The target was a GNAT-family acetyltransferase from the Terrabacteria group.

Target sequence: MMFKQEPGRFYINDESGKMIAEITYKYIGEYIAATHTFVDPVLRGQGIAQKLVDEVVRLSRSEGKKIDPVCPYVKNLFEKDMQYSDVYLKR

Starting binder sequence: LREEYEKMSPEERKEFREKQFEELEKVEEEIRERAEERFERGGKYSEEEKERVFNMIDDAYMYYMSNVENDDDIDFDAPAKLSEVYDEVLRLQ

Structure prediction before any mutation:
Amino acid sequence: MMFKQEPGRFYINDESGKMIAEITYKYIGEYIAATHTFVDPVLRGQGIAQKLVDEVVRLSRSEGKKIDPVCPYVKNLFEKDMQYSDVYLKR
Amino acid sequence: LREEYEKMSPEERKEFREKQFEELEKVEEEIRERAEERFERGGKYSEEEKERVFNMIDDAYMYYMSNVENDDDIDFDAPAKLSEVYDEVLRLQ
């Protein structure tokens, strides 16, 4: 699955232009805030939820900036999965 | 439930939504554990089938969390709906 990117978001639209998946983020000084996530039921079963987070994680690792998981989904994922420990901005 | 929510202060609404997030987390953990146990007992699931089931749970979890974070369109039934995803997924397997 290939996500479209614009400043502050990764997303998928369906053929009608309806947004059916999204993660938003903001640069805040030396870190990235992951702010909102969404996946439409039409995409259910493809692992879109974690793939969206992984796109922001890729930015974090390539730029050397940690992620503040403002979004509850991302926070729970970072707390449960040690693979994200290098990017999790714990306060 | 909606009438009571509408009467809450912004602080009380935030606390209510945080409890809904916690409930959704508990439901996701429960259905994931039930799926794991079923796969260990069943013995006939491919790795691809198992992955699809966990992806369905995880994607549904993100969807229902998004339905609880919006103050204007909160879905009070989100935890029950997430719990129902397990039953639908396993009936199809």

All structures and changes in binding described here came from computation, not experiment.

## Variant 1: Tyr64Leu

Tyr64Leu replaced a tyrosine in the binder's third helix that only grazed the target's Arg44. The variant was predicted to bind far worse than the starting design, which remained the running best. It could not be placed reliably on the target. So faint a contact hardly explained the loss, although the ring may have supported the binder's own structure.

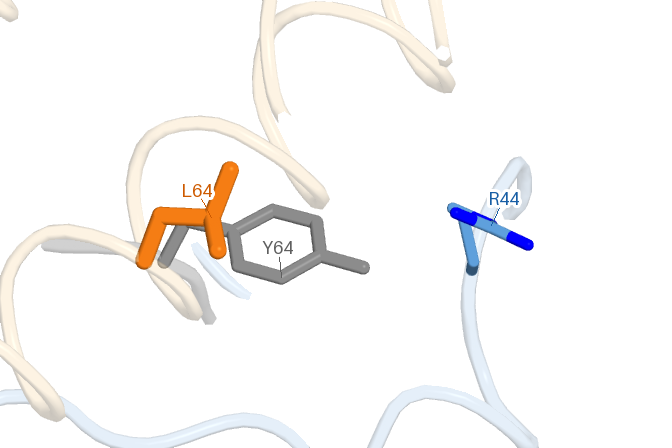
Tyr64Leu beside target Arg44, with the old side chain in gray, the new one in orange and the target in blue. Throughout, dashed lines are the polar contacts of just the one model drawn; the text goes by what most predictions agree on, which may be fewer bonds.

## Variant 2: Glu25Asn/Tyr64Glu

Glu25Asn/Tyr64Glu removed a charge from helix 2, where Glu25 brushed target Asn76 and Lys80, and added one in place of the tyrosine near target Arg44. By the model, this variant was much less likely to bind, and it was dropped. No dependable binding arrangement emerged. Loss of the ring may again have mattered, but the effects of the two swaps could not be separated.

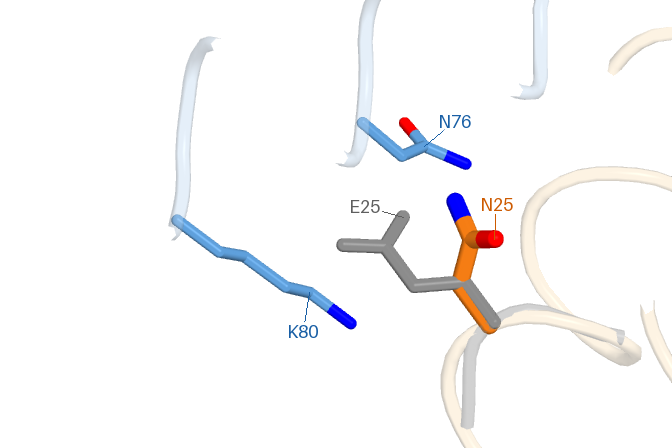
Glu25Asn near target Asn76 and Lys80, with the variant laid onto the earlier design's pose.

## Variant 3: Tyr45Phe/Arg52Lys

Tyr45Phe/Arg52Lys altered a loop tyrosine with no lasting target contact and a helix 3 arginine that just reached target Gly45. The variant was predicted to bind better and became the running best. Phe45 stayed out of the interface, while Lys52 settled against target Gly45. The slimmer lysine may have fitted more easily beside the target's loop, though neither swap was tested alone.

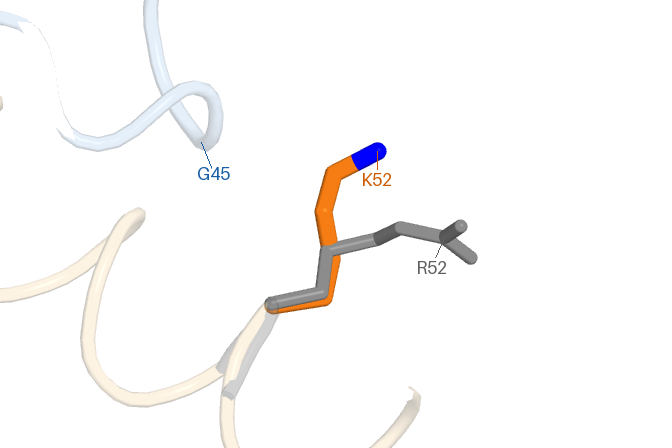
Arg52Lys beside target Gly45.

## Variant 4: Glu28Asp

Glu28Asp shortened the helix 2 side chain that formed a salt bridge with target Lys80. The result was far inferior by the score and was not kept. Asp28 made only a glancing contact with target Asn76, and the bridge was gone. Binder Tyr61 also lost its hydrogen bond to that asparagine, while binder Asp59 gained contact with target Val39. Since the charge was unchanged, the position of the carboxylate probably mattered.

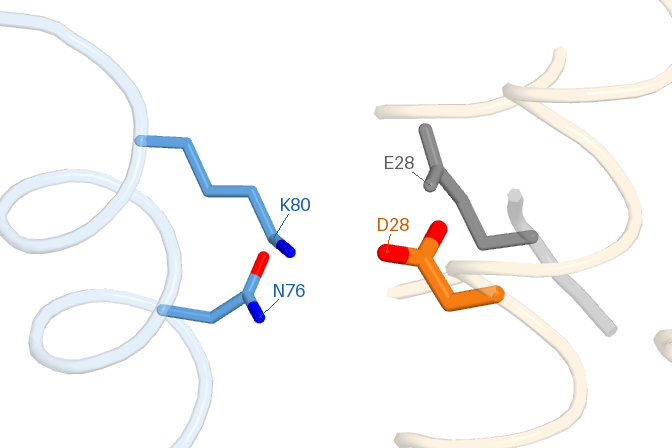
Glu28Asp with target Asn76 and Lys80.

## Variant 5: Phe21Lys/Asp58Gly

Phe21Lys/Asp58Gly changed a helix 2 ring that rested on target Pro72 and a helix 3 aspartate that lay against target Tyr73 and hydrogen-bonded to it. The variant was expected to be a much weaker binder and was discarded. The model found no convincing complex. Lysine is a poor substitute for an aromatic ring against proline, and glycine tends to destabilize helices, so either swap could have contributed.

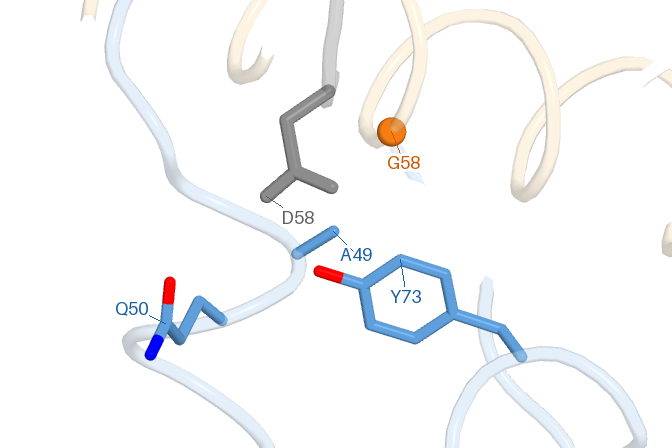
Asp58Gly with target Ala49, Gln50 and Tyr73.

## Variant 6: Ser83Glu

Ser83Glu put a negative charge on helix 4, replacing a serine that had no persistent contact with the target. The swap was predicted to be harmless but brought no gain, so the running best stood. Glu83 also stayed clear of the target, which probably explained why its extra size and charge were tolerated.

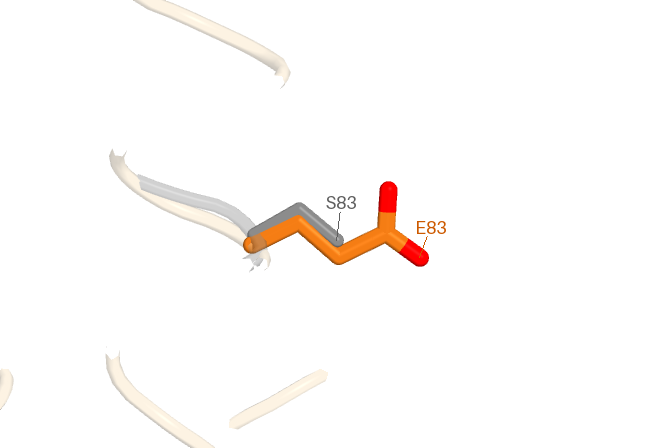
Ser83Glu, with no target residue close enough to be drawn.

## Variant 7: Asp59Glu/Tyr61Asn

Asp59Glu/Tyr61Asn changed two residues of helix 3. Asp59 lay against target Arg44, Gly47 and Ile48 and hydrogen-bonded to the target backbone from Gly45 through Ala49. Tyr61 leaned on target Tyr73 and hydrogen-bonded to target Asn76.

Together the swaps were predicted to be very harmful, and neither was retained. The variant had no well-defined position on the target. A glycine-rich loop can cradle a carboxylate with its backbone NH groups, and an extra methylene may have spoiled that close fit. The small, polar Asn61 could also have given up useful packing.

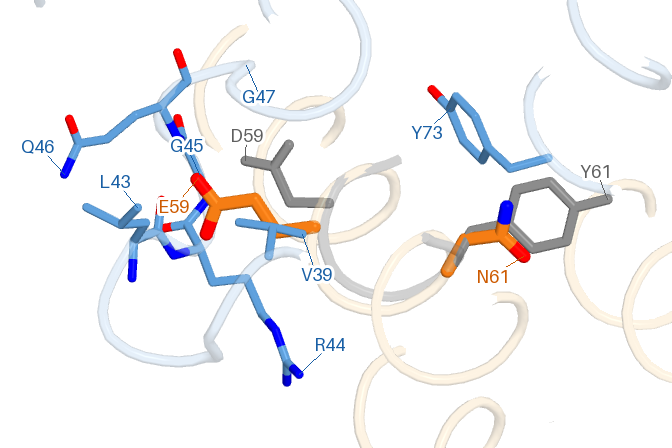
Asp59Glu/Tyr61Asn laid onto the earlier design's pose, with target Val39, Leu43 through Gly47, and Tyr73.

## Variant 8: Tyr63Ile

Tyr63Ile replaced a helix 3 ring that nestled against target Phe38, Val39 and Pro41. The model made this variant far less likely to bind, and the tyrosine stayed. No trustworthy contacts could be assigned to Ile63. The patch probably suited a broad aromatic face, which pairs well with phenylalanine and proline, so hydrophobicity alone seemed insufficient.

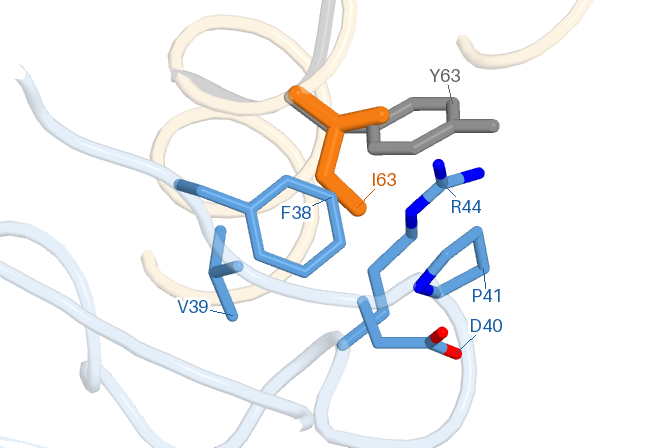
Tyr63Ile laid onto the earlier design's pose, with target Phe38 through Pro41 and Arg44.

## Variant 9: Tyr61Leu

Tyr61Leu put an aliphatic side chain in place of the helix 3 tyrosine that touched target Tyr73 and hydrogen-bonded to target Asn76. Expected to be a stronger binder, this variant became the running best.

Leu61 kept the contact with target Tyr73, and binder Met65 now reached that ring too. The bond to target Asn76 disappeared, as did binder Asp58's hydrogen bond and packing with target Tyr73 and binder Asp59's packing with target Ile48. A better nonpolar fit around the target's tyrosine may have outweighed these losses, since exposed hydrogen bonds compete with water and often contribute little.

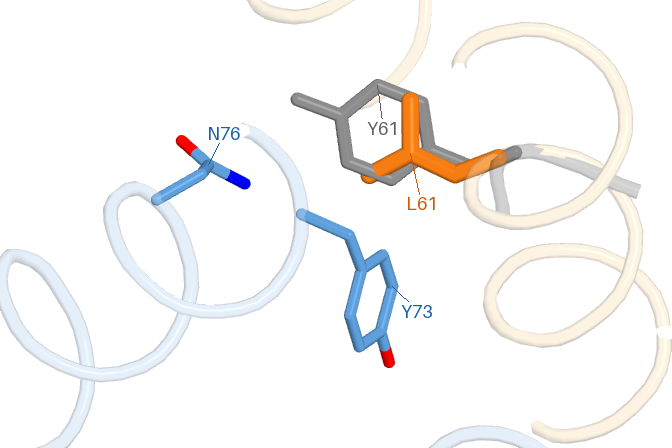
Tyr61Leu with target Tyr73 and Asn76.

## Variant 10: Leu90Met

Leu90Met changed a helix 4 leucine that lay outside the interface. The variant was about level with the running best by the score and was not adopted. Met90 found no steady partner on the target. Elsewhere, binder Asp58 regained its hydrogen bond and packing with target Tyr73, while binder Asn55 lost a hydrogen bond to the backbone of target Gly45. These shifts may have cancelled out or mattered little.

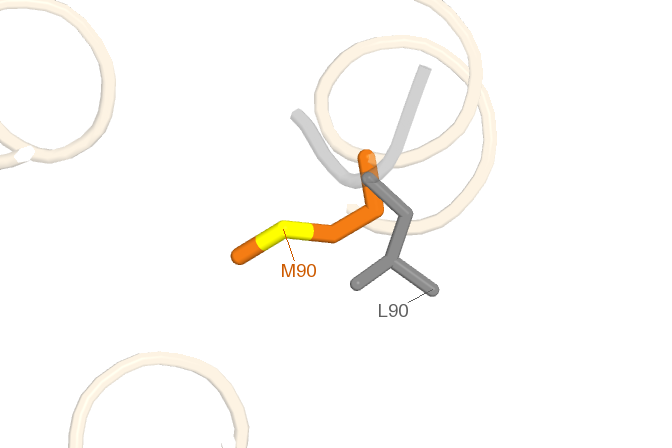
Leu90Met, with no target residue near enough to show.

## Variant 11: Asn70Glu

Asn70Glu introduced an acid into the loop after helix 3, where the asparagine had no regular contact with the target. The variant was predicted to bind about as well as the running best, which was retained. Glu70 did not engage the target either, suggesting that the added charge had little to attract or repel.

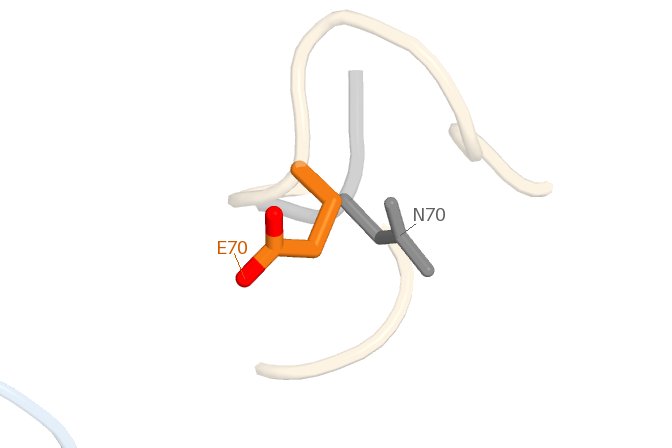
Asn70Glu, with no target residue within drawing range.

## Variant 12: Val27Met

Val27Met lengthened a helix 2 side chain that made no sustained target contact. This swap was predicted to be strongly harmful and was rejected. Met27 also remained off the interface, but binder Asn55 lost its hydrogen bond to the backbone of target Gly45. The same loss had been tolerated with Leu90Met, so the contacts did not explain the result. The longer side chain may have disturbed packing between the binder's helices.

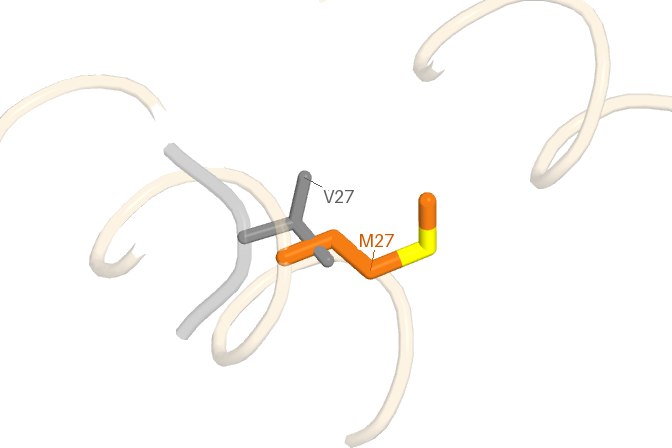
Val27Met, with no target residue close enough to appear.

## Variant 13: Leu92Ile

Leu92Ile moved the branch point of a side chain near the binder's C terminus, where the leucine had no stable contact with the target. The variant was superior by the score and took over as the running best. Ile92 was likewise uninvolved in the interface. The contacts offered no explanation for the gain, and any effect was presumably indirect.

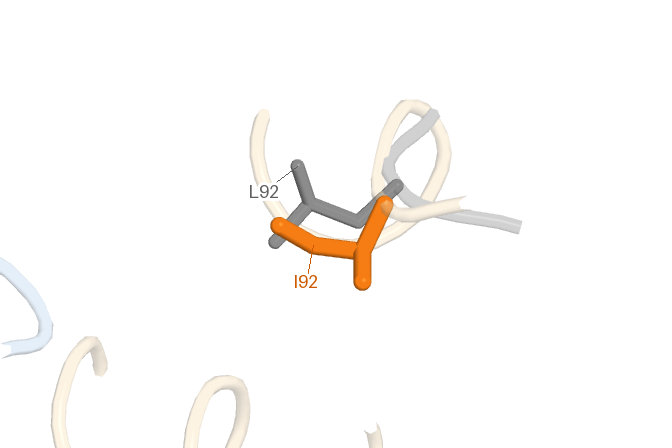
Leu92Ile, with no target residue near enough to be drawn.

## Variant 14: Asn70Glu/Val89Ile

Asn70Glu/Val89Ile combined the earlier loop swap with a slightly larger side chain in helix 4, and neither original residue consistently touched the target. By the model, the variant was about as likely to bind as the running best, and it was set aside. Both new residues stayed outside the interface, in keeping with the neutral result for Asn70Glu alone.

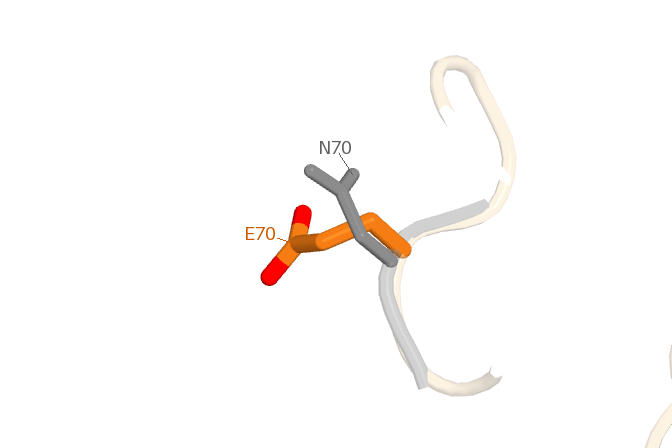
The Asn70Glu swap of this pair, with no target residue close enough to show.

## Variant 15: Tyr64Ile

Tyr64Ile placed a beta-branched residue in helix 3, where the tyrosine skimmed target Arg44. The variant was predicted to bind much worse and was not carried forward. Ile64 had no lasting target contact, and binder Ser66 lost its contact with target Phe38. With leucine and isoleucine both faring badly, the tyrosine seemed to offer something aliphatic side chains could not, perhaps support for the helix that faced the target.

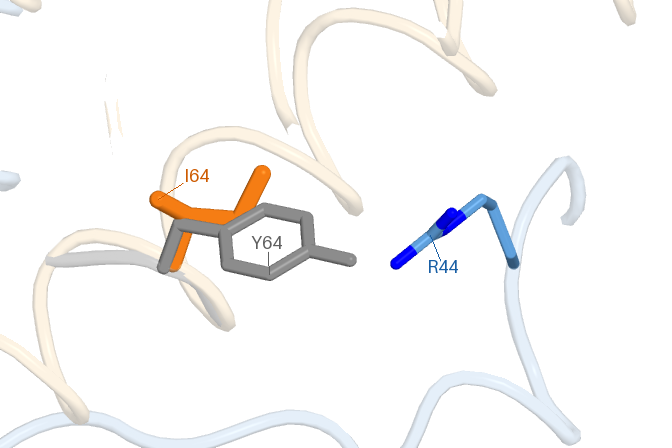
Tyr64Ile beside target Arg44.

## Variant 16: Tyr63Arg

Tyr63Arg exchanged the helix 3 ring lying on target Phe38 and Pro41 for a long, positively charged side chain. A far weaker binder was expected, and the running best was unchanged. The model could not settle on a bound arrangement. Repulsion from nearby target Arg44 was possible, but loss of aromatic packing was the simpler inference because it also accounted for Tyr63Ile.

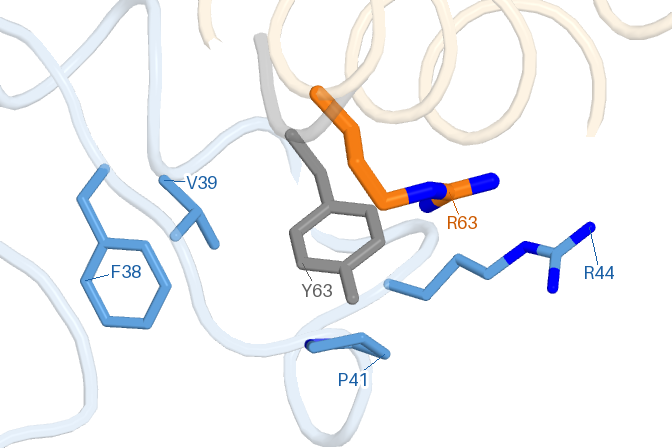
Tyr63Arg with target Phe38, Val39, Pro41 and Arg44.

## Variant 17: Leu61Val

Leu61Val shortened the recently adopted helix 3 leucine that sat against target Tyr73. The variant was inferior by the score, so leucine was kept. Val61 still touched target Tyr73, but other contacts shifted. Binder Met65 moved from target Pro72 to Asn76, and binder Glu25 and Ser66 lost contact with target Asn76 and Phe38, respectively. Binder Glu28 gained a hydrogen bond to target Asn76, and binder Asp59 gained packing with target Ile48. Valine's shorter reach and lower helix propensity may have made the overall fit poorer.

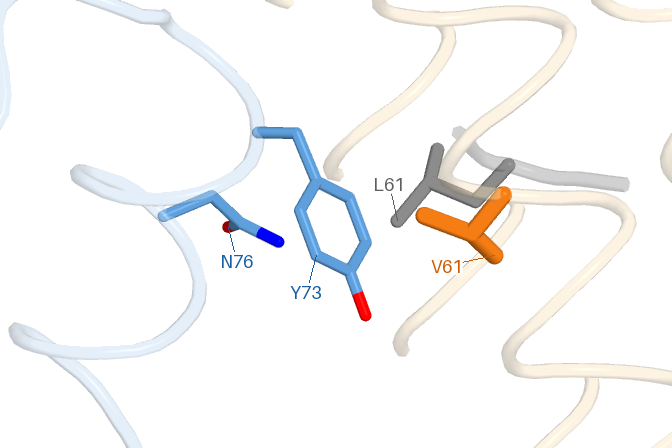
Leu61Val with target Tyr73 and Asn76.

## Variant 18: Glu69Met

Glu69Met removed the charge from a residue at the end of helix 3 that hydrogen-bonded to target His36 and rested against target Pro72. The swap was predicted to be harmful and was dropped. Met69 preserved the proline contact but not the hydrogen bond. Binder Glu88 also lost its salt bridge with target Arg44, while binder Asp58 recovered its hydrogen bond and packing with target Tyr73. Nonpolar contact apparently could not replace a polar partner for the histidine.

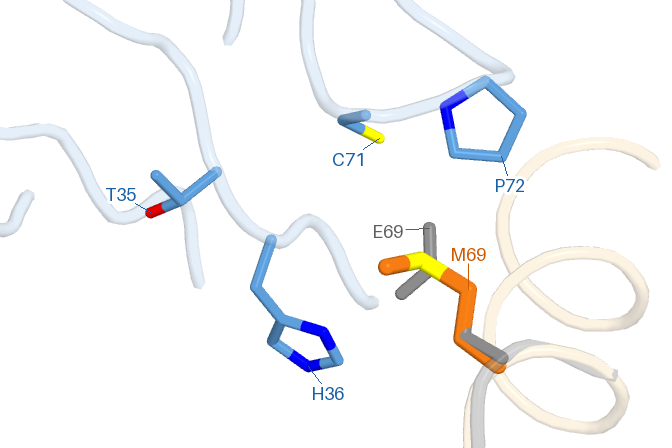
Glu69Met with target Thr35, His36, Cys71 and Pro72.

## Variant 19: Glu28Asp/Ser46Thr

Glu28Asp/Ser46Thr shortened the helix 2 acid paired with target Lys80 and added a methyl group to a loop serine outside the interface. The variant was much less likely to bind, by the model, and was not kept.

This time Asp28 retained the salt bridge, while Thr46 made no steady target contact. Binder Glu88 lost its bridge to target Arg44, and binder Asp58 again touched and hydrogen-bonded to target Tyr73. A contribution from Thr46 could not be excluded, but both Asp28 variants fared badly, with or without the bridge to target Lys80. Glutamate's length may have allowed that pairing without straining the rest of the interface.

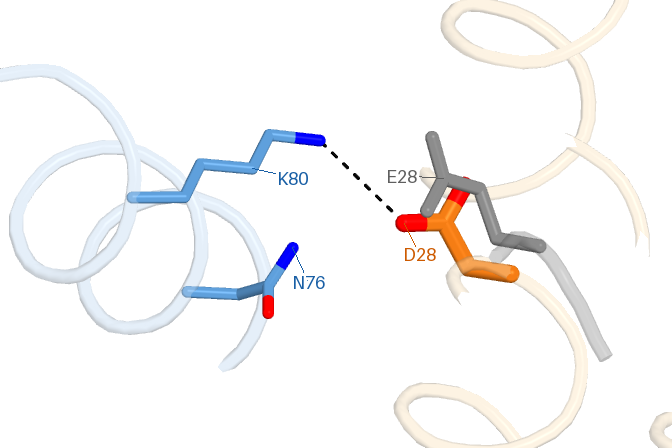
The Glu28Asp swap of this pair, with target Asn76 and Lys80.

## The final design

The best design overall was variant 13, which carried Tyr45Phe/Arg52Lys/Tyr61Leu/Leu92Ile. It was predicted to bind far better than the starting design, and its interface was modelled with confidence.

Final binder sequence: LREEYEKMSPEERKEFREKQFEELEKVEEEIRERAEERFERGGKFSEEEKEKVFNMIDDALMYYMSNVENDDDIDFDAPAKLSEVYDEVLRIQ

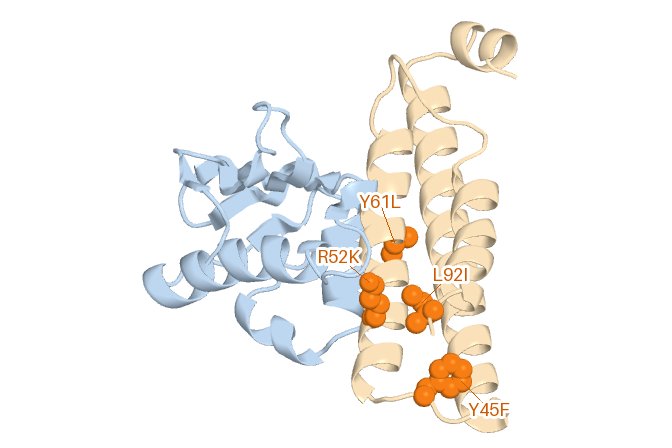
The whole final complex, with the target in pale blue, the binder in pale orange and the side chains that differ from the start as orange spheres.

## What the target wanted from a binder

The predictions favored an interface built on binder helix 3. Asp59 bonded to the target backbone from Gly45 through Ala49, with binder Asn55, Met56 and Ala60 gathered around the same loop. Binder Met62 lay among target Thr37, Phe38, Val39, Ala49, Leu52 and Tyr73. These contacts suggested a short acid at position 59 and a flexible nonpolar residue at 62, although the former was changed only in a pair and the latter never.

Single swaps supported tyrosine at binder position 63 against target Phe38 and Pro41, and leucine over tyrosine or valine at 61 against target Tyr73. They also favored glutamate at binder positions 28 and 69, facing target Lys80 and His36. Binder Phe21 on target Pro72 and binder Glu88 paired with target Arg44 extended the interface, but their separate worth was not established.

The predictions argued against replacing binder Tyr63 or Tyr64 with nonaromatic residues, shortening Glu28 or Leu61, making Glu69 nonpolar, or enlarging Val27 to methionine. Swaps at binder positions 70, 83, 89 and 90 were tolerated, but Tyr64 and Val27 showed that a residue with little or no target contact was not necessarily free to change.